Tuning an antibody Fv against a streptococcal XRE regulator

The target is an XRE family transcriptional regulator from Streptococcus: MTQSHLKELRRAQKLTQEELASRTGISVRTIARYEKDASMLRRAKYDTLKEIAEQLSVTVNDIFT

The starting antibody Fv, numbered sequentially along each chain: VH: QVQLVQSGAEVKKPGASVKVSCKASGYTFTELPMNWVRQAPGQGLEWMGEIDPFNGYTYYDEKFQGRVTMTRDTSISTAYMELSRLRSDDTAVYYCAREGGDHDLSLAYWGQGTTVTVSS VL: DIQMTQSPSFLSASVGDRVTITCRASQSISSYLAWYQQKPEKAPKRLIYKASTLDSGVPSRFSGSGSGTEFTLTISSLQPEDFATYYCQQYWSAYSTFGQGTKLEIK

A model of the two together, with the target as the first chain:
């Protein structure tokens, strides 16, 4: 199954899923889902995607490329 | 109104498999993950895993990895949980449960439960 | 796995009593905690989610509080229909876990 680009971007910042969760206020469970299931990430609310992108110092588009 | 209706009770021998169904109504089945939770007699609740019915992707608790398979049939709004290589300590009530949605991953709606008894 | 520990495991109380049940997580779960009520031979029913948000149709005598690692469920004036087993659940981590349960019995 194809993972989202989110995992690669997170690991590039040397963050665990738990650290990203802490920074964004988004649960580890939601981050794990988004990393495993790209279609669920694409269905996420824009404000959620924006918060993730900000904590990773990327744009929302970078998450999907 | 959201309703989850599960298949009937099962009696199995050790080493067999069981497949429990959960038919959903009252919402768009593909929009929200379905979870499976079990409860052994006199014991607490144990989360088994989830399925995204949109594409069939699954996430299982490590304890069940390799023995559990969660699937769905979107044409009949039905989720399935199959547990293989059954042991006596798999005797439990198995529940399907749907999340609250909108980032609420807690379990808002529950099926009635399916009793699975594993005995020699 | 995040371990969820409830206390007490058993609680005996009278109608009209104020009851408090505690749930402790082995690590921070922010506010990603839910409370469930379960009566014998019935499915669990969600009471509270996100630590303190009361589910629709749940009586206002139920309340939840806490964040991080310590959480409480309070029933302000116990009613006969409140005798049940109560479970907390964390949904912070990738693998959800439940507390072992608190059985609330009539005194």
């Amino acid at each position: 199954m194809t993972q989202s680009h989110l995992k690669e971007l997170r690991r590039a910042q040397k963050l665990t899923q738990e650290e990203l969760a802490s920074r964004t206020g988004i649960s580890v469970r939601t981050i794990a889902r988004y990393e495993k299931d790209a279609s669920m990430l694409r269905r996420a609310k824009y404000d959620t995607l924006k918060e993730i992108a900000e904590q990773l110092s990327v744009t929302v588009n970078d998450i999907f490329t | 109104q959201v309703q989850l209706v599960q298949s009937g009770a099962e009696v199995k021998k050790p080493g067999a498999s069981v497949k429990v169904s959960c038919k959903a109504s009252g919402y768009t089945f593909t929009e929200l993950p379905m979870n499976w939770v079990r409860q052994a007699p006199g014991q607490g609740l144990e989360w088994m895993g989830e399925i995204d019915p949109f594409n069939g992707y699954t996430y299982y608790d490590e304890k069940f990895q390799g023995r559990v398979t969660m699937t769905r049939d979107t044409s009949i709004s039905t989720a399935y949980m199959e547990l293989s290589r059954l042991r006596s300590d798999d005797t439990a009530v198995y529940y399907c449960a749907r999340e609250g949605g909108d980032h609420d991953l807690s379990l808002a709606y529950w099926g009635q439960g399916t009793t699975v008894t594993v005995s020699s | 796995d995040i371990q969820m520990t409830q206390s007490p495991s058993f609680l005996s109380a009278s109608v009209g009593d104020r009851v408090t049940i505690t749930c402790r997580a082995s690590q921070s779960i922010s506010s990603y905690l839910a409370w469930y009520q379960q009566k014998p031979e019935k499915a669990p029913k969600r009471l509270i989610y996100k630590a303190s948000t009361l589910d629709s149709g749940v009586p206002s005598r139920f309340s939840g509080s806490g964040s991080g690692t310590e959480f409480t469920l309070t029933i302000s004036s116990l009613q006969p229909e409140d005798f049940a087993t109560y479970y907390c659940q964390q949904y912070w981590s990738a693998y959800s876990t439940f507390g072992q349960g608190t059985k609330l019995e009539i005194k």

All structures and binding effects here are computed predictions, not experimental measurements.

The first mutant is H:D52T + L:Q89L + L:S93V (H: and L: mark the heavy and light chains; target residues have no prefix). In CDR-H2, H:Asp52 forms a salt bridge with Arg43 and rests against Met40, close to the like-charged Asp37. L:Gln89 and L:Ser93 in CDR-L3 only graze the target around Arg29. The mutant ranks lower and yields no reliable bound model. Losing the salt bridge is a plausible cause, though the substitutions cannot be separated.

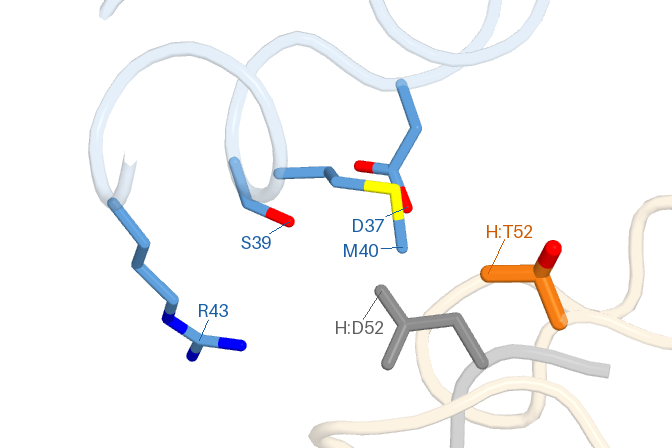
H:D52T near Asp37, Met40 and Arg43, with the old side chain gray, the new one orange and target residues blue. Dashes in these pictures mark polar contacts in a single prediction; the description keeps to bonds found in a majority of the models.

L:Y32F removes a hydroxyl from CDR-L1, where L:Tyr32 hydrogen bonds to the Gly25 backbone and leans on Ser27. Predicted affinity rises, and this becomes the parent sequence, the base for further substitutions. Phenylalanine keeps the Ser27 contact without the hydrogen bond, while H:Pro33 eases away from Met40. Perhaps that bond does not repay the cost of stripping water from the hydroxyl.

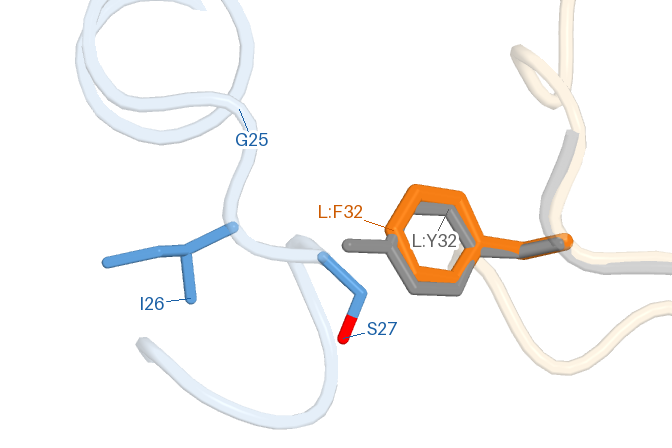
L:Y32F beside target residues Gly25, Ile26 and Ser27.

H:F54E + L:F32H replaces two phenylalanines: H:Phe54 in CDR-H2, which lies against Ser39 and Arg43, and L:Phe32 on Ser27. The pair is predicted to impair binding. Glutamate gains a salt bridge with Arg43 and histidine still meets Ser27, so the contacts offer no clear explanation. Partly burying more polar side chains may be costly.

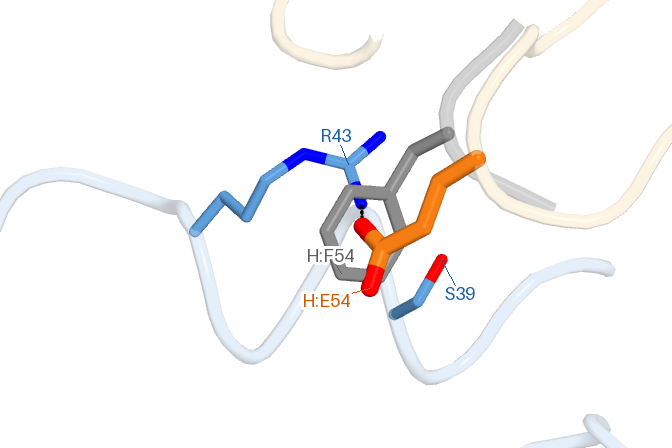
H:F54E with the target's Ser39 and Arg43.

In H:D52S + L:Y91R + L:S93Y, the aspartate paired with Arg43 changes along with two CDR-L3 residues that skim the stretch from Ser27 to Arg29. Predicted affinity falls sharply, and the complex cannot be modelled with confidence. Removing an acid and adding an arginine probably both sit badly with this arginine-rich surface.

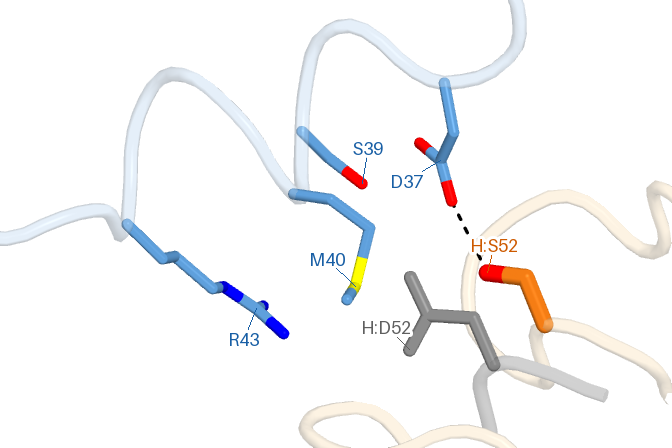
H:D52S among target residues Asp37, Ser39, Met40 and Arg43.

Next comes H:D102T + L:A94P + L:S96R. H:Asp102 in CDR-H3 forms a salt bridge with Lys45, while L:Ala94 and L:Ser96 in CDR-L3 brush Arg29. This mutant ranks far lower, with no dependable structure to inspect. Proline could distort the loop, and the new arginine could repel Arg29.

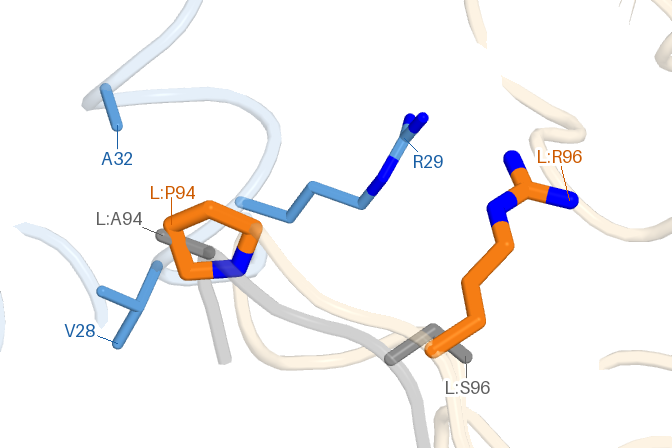
L:A94P and L:S96R near the target's Val28, Arg29 and Ala32.

H:N35D + L:W92L alters two partners of Arg29. H:Asn35 in CDR-H1 hydrogen bonds to it, and L:Trp92 in CDR-L3 bonds backbone to backbone with Val28 and Arg29 while covering Ala21, Ser27 and Val28. Predicted affinity falls steeply, and no convincing binding mode emerges. Leucine may be too small to replace the tryptophan ring, although the aspartate could also be responsible.

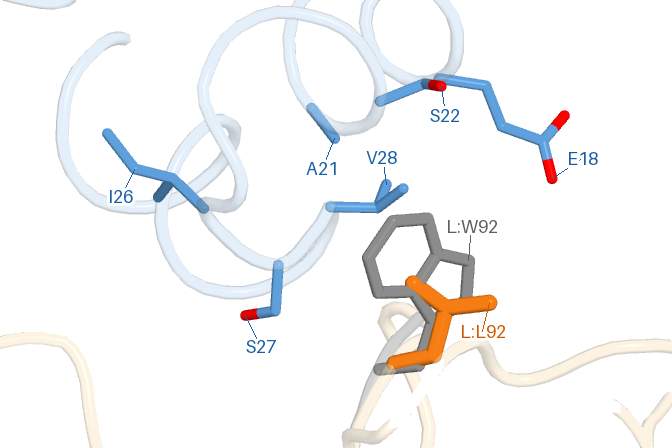
L:W92L facing target residues including Ala21, Ser27 and Val28.

H:Y57S trims a CDR-H2 tyrosine that lies along Lys36 and Asp37. The ranking is essentially unchanged, and the parent sequence keeps tyrosine. Serine still touches Asp37, and nearby H:Tyr59 picks up Ala32, which suggests that the ring is dispensable or its loss is compensated.

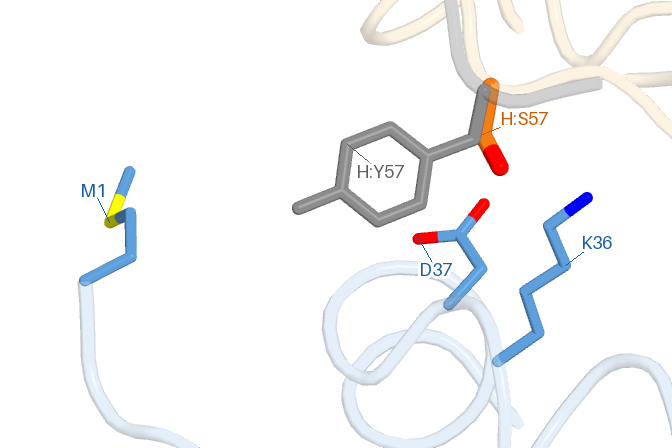
H:Y57S with the target's Met1, Lys36 and Asp37.

H:F54L + H:N55S + H:E99D shortens three side chains. H:Phe54 contacts Ser39 and Arg43, H:Asn55 hydrogen bonds to Asp37 and Ser39, and H:Glu99 in CDR-H3 forms salt bridges with Arg29 and Arg33. The mutant ranks far higher and becomes the parent sequence. Leucine retains Arg43, serine Asp37 and aspartate Arg29, while the H:Thr30 backbone gains a hydrogen bond to Arg43 and H:Asp102 settles against Lys45. Smaller residues of similar chemistry may let the loops seat better, but no single substitution can take the credit.

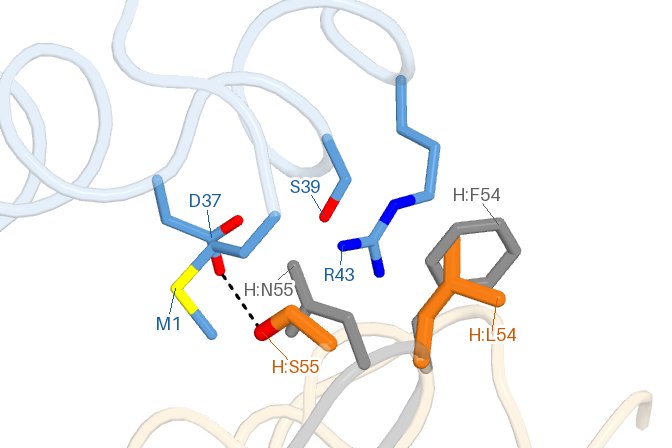
H:N55S and H:F54L beside target residues Asp37, Ser39 and Arg43.

H:P33A changes a CDR-H1 proline that, in this parent sequence, makes only glancing contact with Met40. It is predicted to impair binding severely. Alanine makes no lasting contact with the target, but so small a loss hardly explains the result. The rigid proline ring may hold the loop in shape.

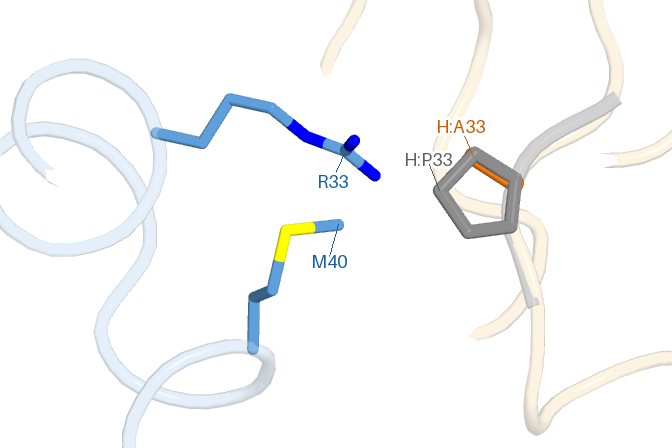
H:P33A near the target's Arg33 and Met40.

H:H103R + H:L105P + L:F32Y combines two CDR-H3 substitutions with a return to tyrosine. H:His103 touches Ile26 and hydrogen bonds to Thr48, H:Leu105 grazes Arg29, and L:Phe32 lies on Ile26 and Ser27. Predicted affinity falls. Proline rests on Arg29 and tyrosine regains its Gly25 bond, but arginine only skims Lys45, Asp47 and Thr48. Losing the histidine's fit may contribute, as may the tyrosine, which has already ranked below phenylalanine.

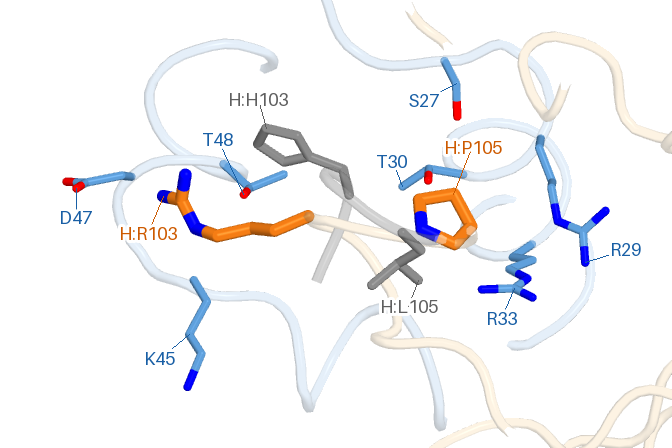
H:H103R and H:L105P with target residues including Arg29, Lys45 and Thr48.

H:L105T + L:A94T puts threonine in both CDR3 loops. H:Leu105 scarcely reaches Arg29, and L:Ala94 has a backbone hydrogen bond to Arg33. The pair is predicted to improve binding and joins the parent sequence. H:Thr105 hydrogen bonds to Arg29 and fits against both arginines. L:Thr94 makes its backbone bond to Arg29 and touches Ala32, which H:Tyr59 now also engages. Threonine's compact mix of hydroxyl and methyl seems to suit this helix, though either substitution could carry the gain.

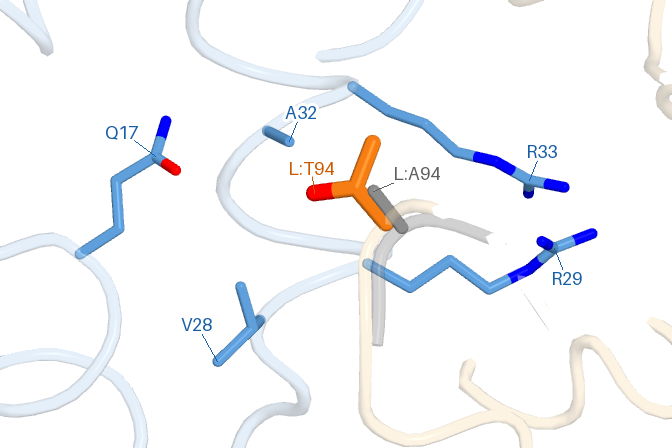
L:A94T beside the target's Val28, Arg29, Ala32 and Arg33.

L:W92F shrinks the aromatic ring that covers Ala21, Ser27 and Val28. The mutant ranks lower. Phenylalanine touches the same residues and keeps the backbone bonds, so no missing contact accounts for this. Tryptophan's broader ring probably covers the patch more fully.

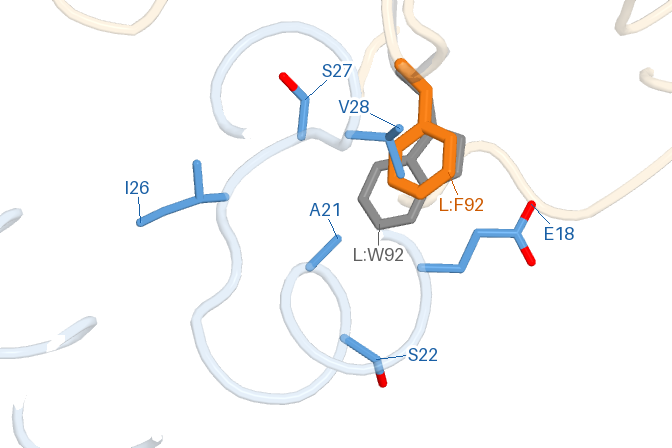
L:W92F against target residues including Ala21, Ser27 and Val28.

H:S55L + H:Y57E + L:T94I replaces the serine bonded to Asp37, the tyrosine lying on Met1, Lys36 and Asp37, and the threonine beside Ala32. Predicted affinity falls a long way. Isoleucine preserves the threonine's contacts, but leucine loses the Asp37 hydrogen bond and glutamate touches only Lys36. Arg43 also loses its links to H:Thr30, H:Asp52 and H:Leu54. Extra bulk and negative charge near Asp37 may displace CDR-H2.

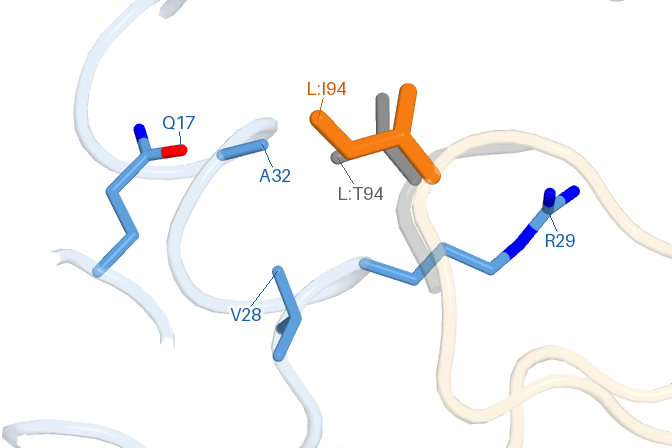
L:T94I near the target's Val28, Arg29 and Ala32.

H:D52E + L:S93Y enlarges two residues. H:Asp52 now hydrogen bonds to Ser39 as well as meeting Met40 and Arg43, while L:Ser93 lightly touches Val28 and Arg29. This combination ranks lower. Glutamate keeps the Arg43 salt bridge but loses the Ser39 bond, and tyrosine adds a hydrogen bond to Glu18 and packing against Glu18 and Val28. Length may matter as well as charge at H:Asp52, though the tyrosine could share the blame.

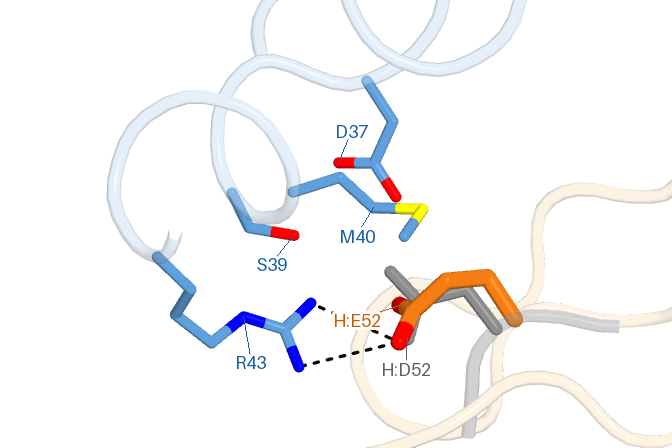
H:D52E among target residues Asp37, Ser39, Met40 and Arg43.

H:P33F + H:S55G + L:F32H changes the proline now resting on Arg33 and Met40, the serine bonded to Asp37, and the ring over Ile26 and Ser27. The mutant is predicted to impair binding greatly. H:Phe33 keeps the proline's partners, but glycine lets go of Asp37 and histidine of Ile26. Despite new hydrogen bonds elsewhere, H:Asp52 leaves Met40, H:Tyr59 leaves Arg33 and the Lys45 salt bridge breaks. The bulky ring may be shifting the whole interface.

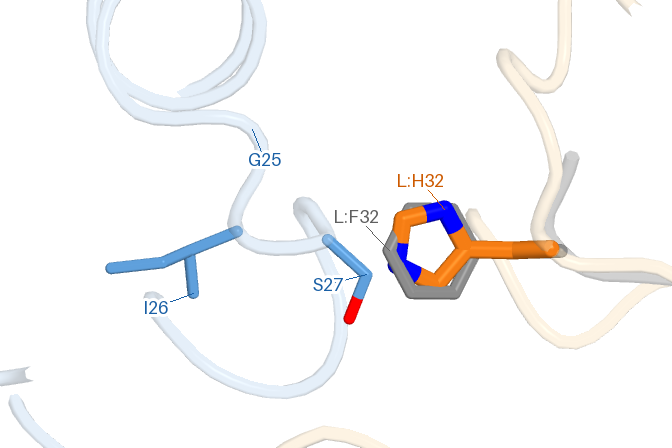
L:F32H beside the target's Gly25, Ile26 and Ser27.

H:T105Y + L:Y91D + L:W92K centers on Arg29, which H:Thr105 hydrogen bonds, L:Tyr91 brushes and L:Trp92 holds through the backbone. It ranks far lower and gives no trustworthy complex. Lysine likely makes a poor substitute for tryptophan next to a positive surface, and tyrosine may crowd the threonine's space.

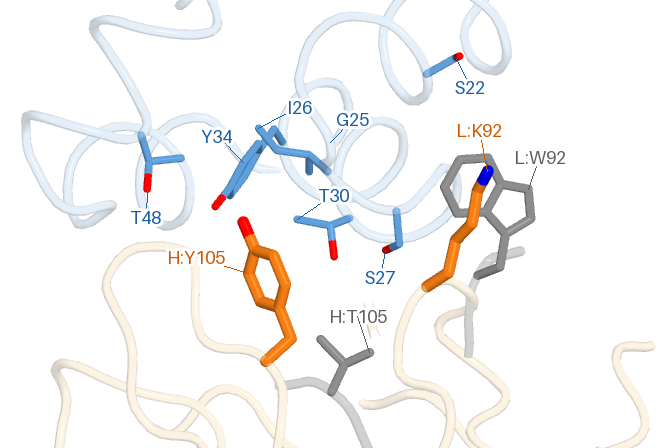
L:W92K and H:T105Y with target residues including Ile26, Ser27 and Thr30.

H:D102S removes the acid that lies against Lys45 and pairs with its charge. Predicted affinity holds about steady, and the parent sequence stays as it is. Serine hardly reaches Lys45, but H:His103 now packs there. The salt bridge seems to add little, perhaps because water competes for both charges.

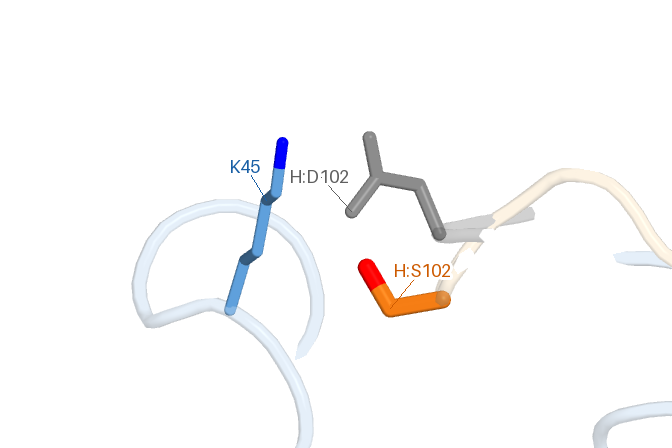
H:D102S next to the target's Lys45.

H:T105D introduces an acid where threonine hydrogen bonds to Arg29 and fits against Arg29 and Arg33. Predicted affinity falls. Aspartate gains a salt bridge with Arg29 and a hydrogen bond to the target's Thr30, but gives up Arg33. H:Pro33 also leaves Met40, and the backbone bonds from H:Thr58 to Lys36 and from L:Thr94 to Arg29 disappear. With acids already around these arginines, another may disturb more than it adds.

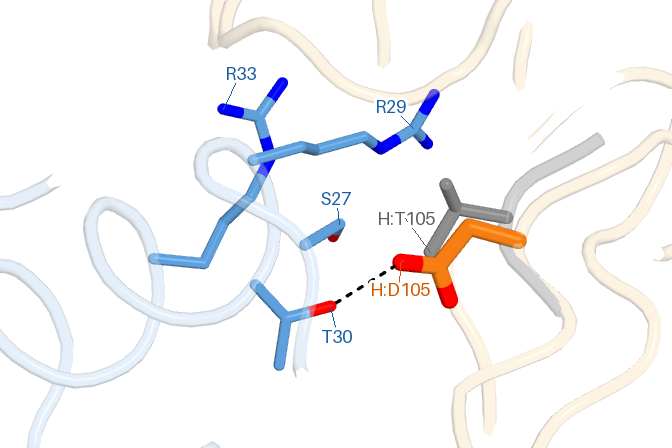
H:T105D near target residues Ser27, Arg29, Thr30 and Arg33.

The best design overall carries H:F54L + H:N55S + H:E99D + H:L105T + L:Y32F + L:A94T. It ranks far higher than the start, and its interface is predicted with confidence.

Its sequence is: VH: QVQLVQSGAEVKKPGASVKVSCKASGYTFTELPMNWVRQAPGQGLEWMGEIDPLSGYTYYDEKFQGRVTMTRDTSISTAYMELSRLRSDDTAVYYCARDGGDHDTSLAYWGQGTTVTVSS VL: DIQMTQSPSFLSASVGDRVTITCRASQSISSFLAWYQQKPEKAPKRLIYKASTLDSGVPSRFSGSGSGTEFTLTISSLQPEDFATYYCQQYWSTYSTFGQGTKLEIK

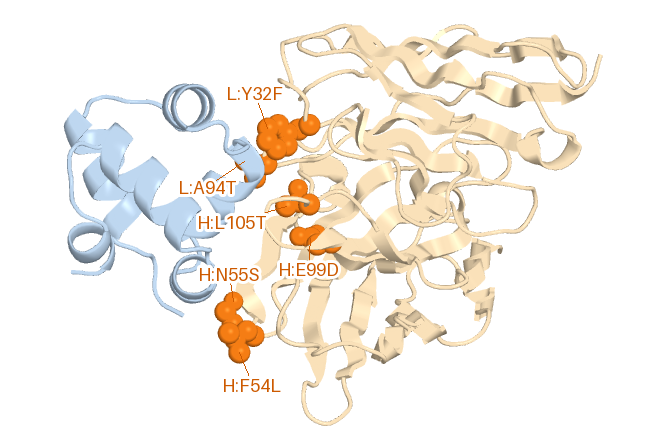
The final complex, with the target pale blue, the binder pale orange and side chains that differ from the start as orange spheres.

The predictions favor a binder that surrounds the target's Arg29, Arg33 and Arg43 with well-placed acids and compact neighbors. In the final model, H:Glu50 pairs with Arg29 and Arg33, H:Asp99 pairs with Arg33, and H:Asn35 hydrogen bonds to Arg29. The small polar H:Thr105 and L:Thr94, favored together, complete that site. Around Arg43 and Asp37, the preferred set is a short acid at H:Asp52, a modest hydrophobic residue at H:Leu54 and a small hydrogen bond donor at H:Ser55, though that evidence comes from combined substitutions.

Single substitutions support proline at H:Pro33, the large ring of L:Trp92, a ring without a hydroxyl at L:Phe32, and neutral H:Thr105 over an acid. H:His103 against Thr48 looks worth keeping, while H:Tyr57 and H:Asp102 each tolerate serine. The predictions argue against positive charge in CDR-L3 near Arg29, against crowding Asp37 or placing another acid beside it, and against giving up a close fit for one more salt bridge.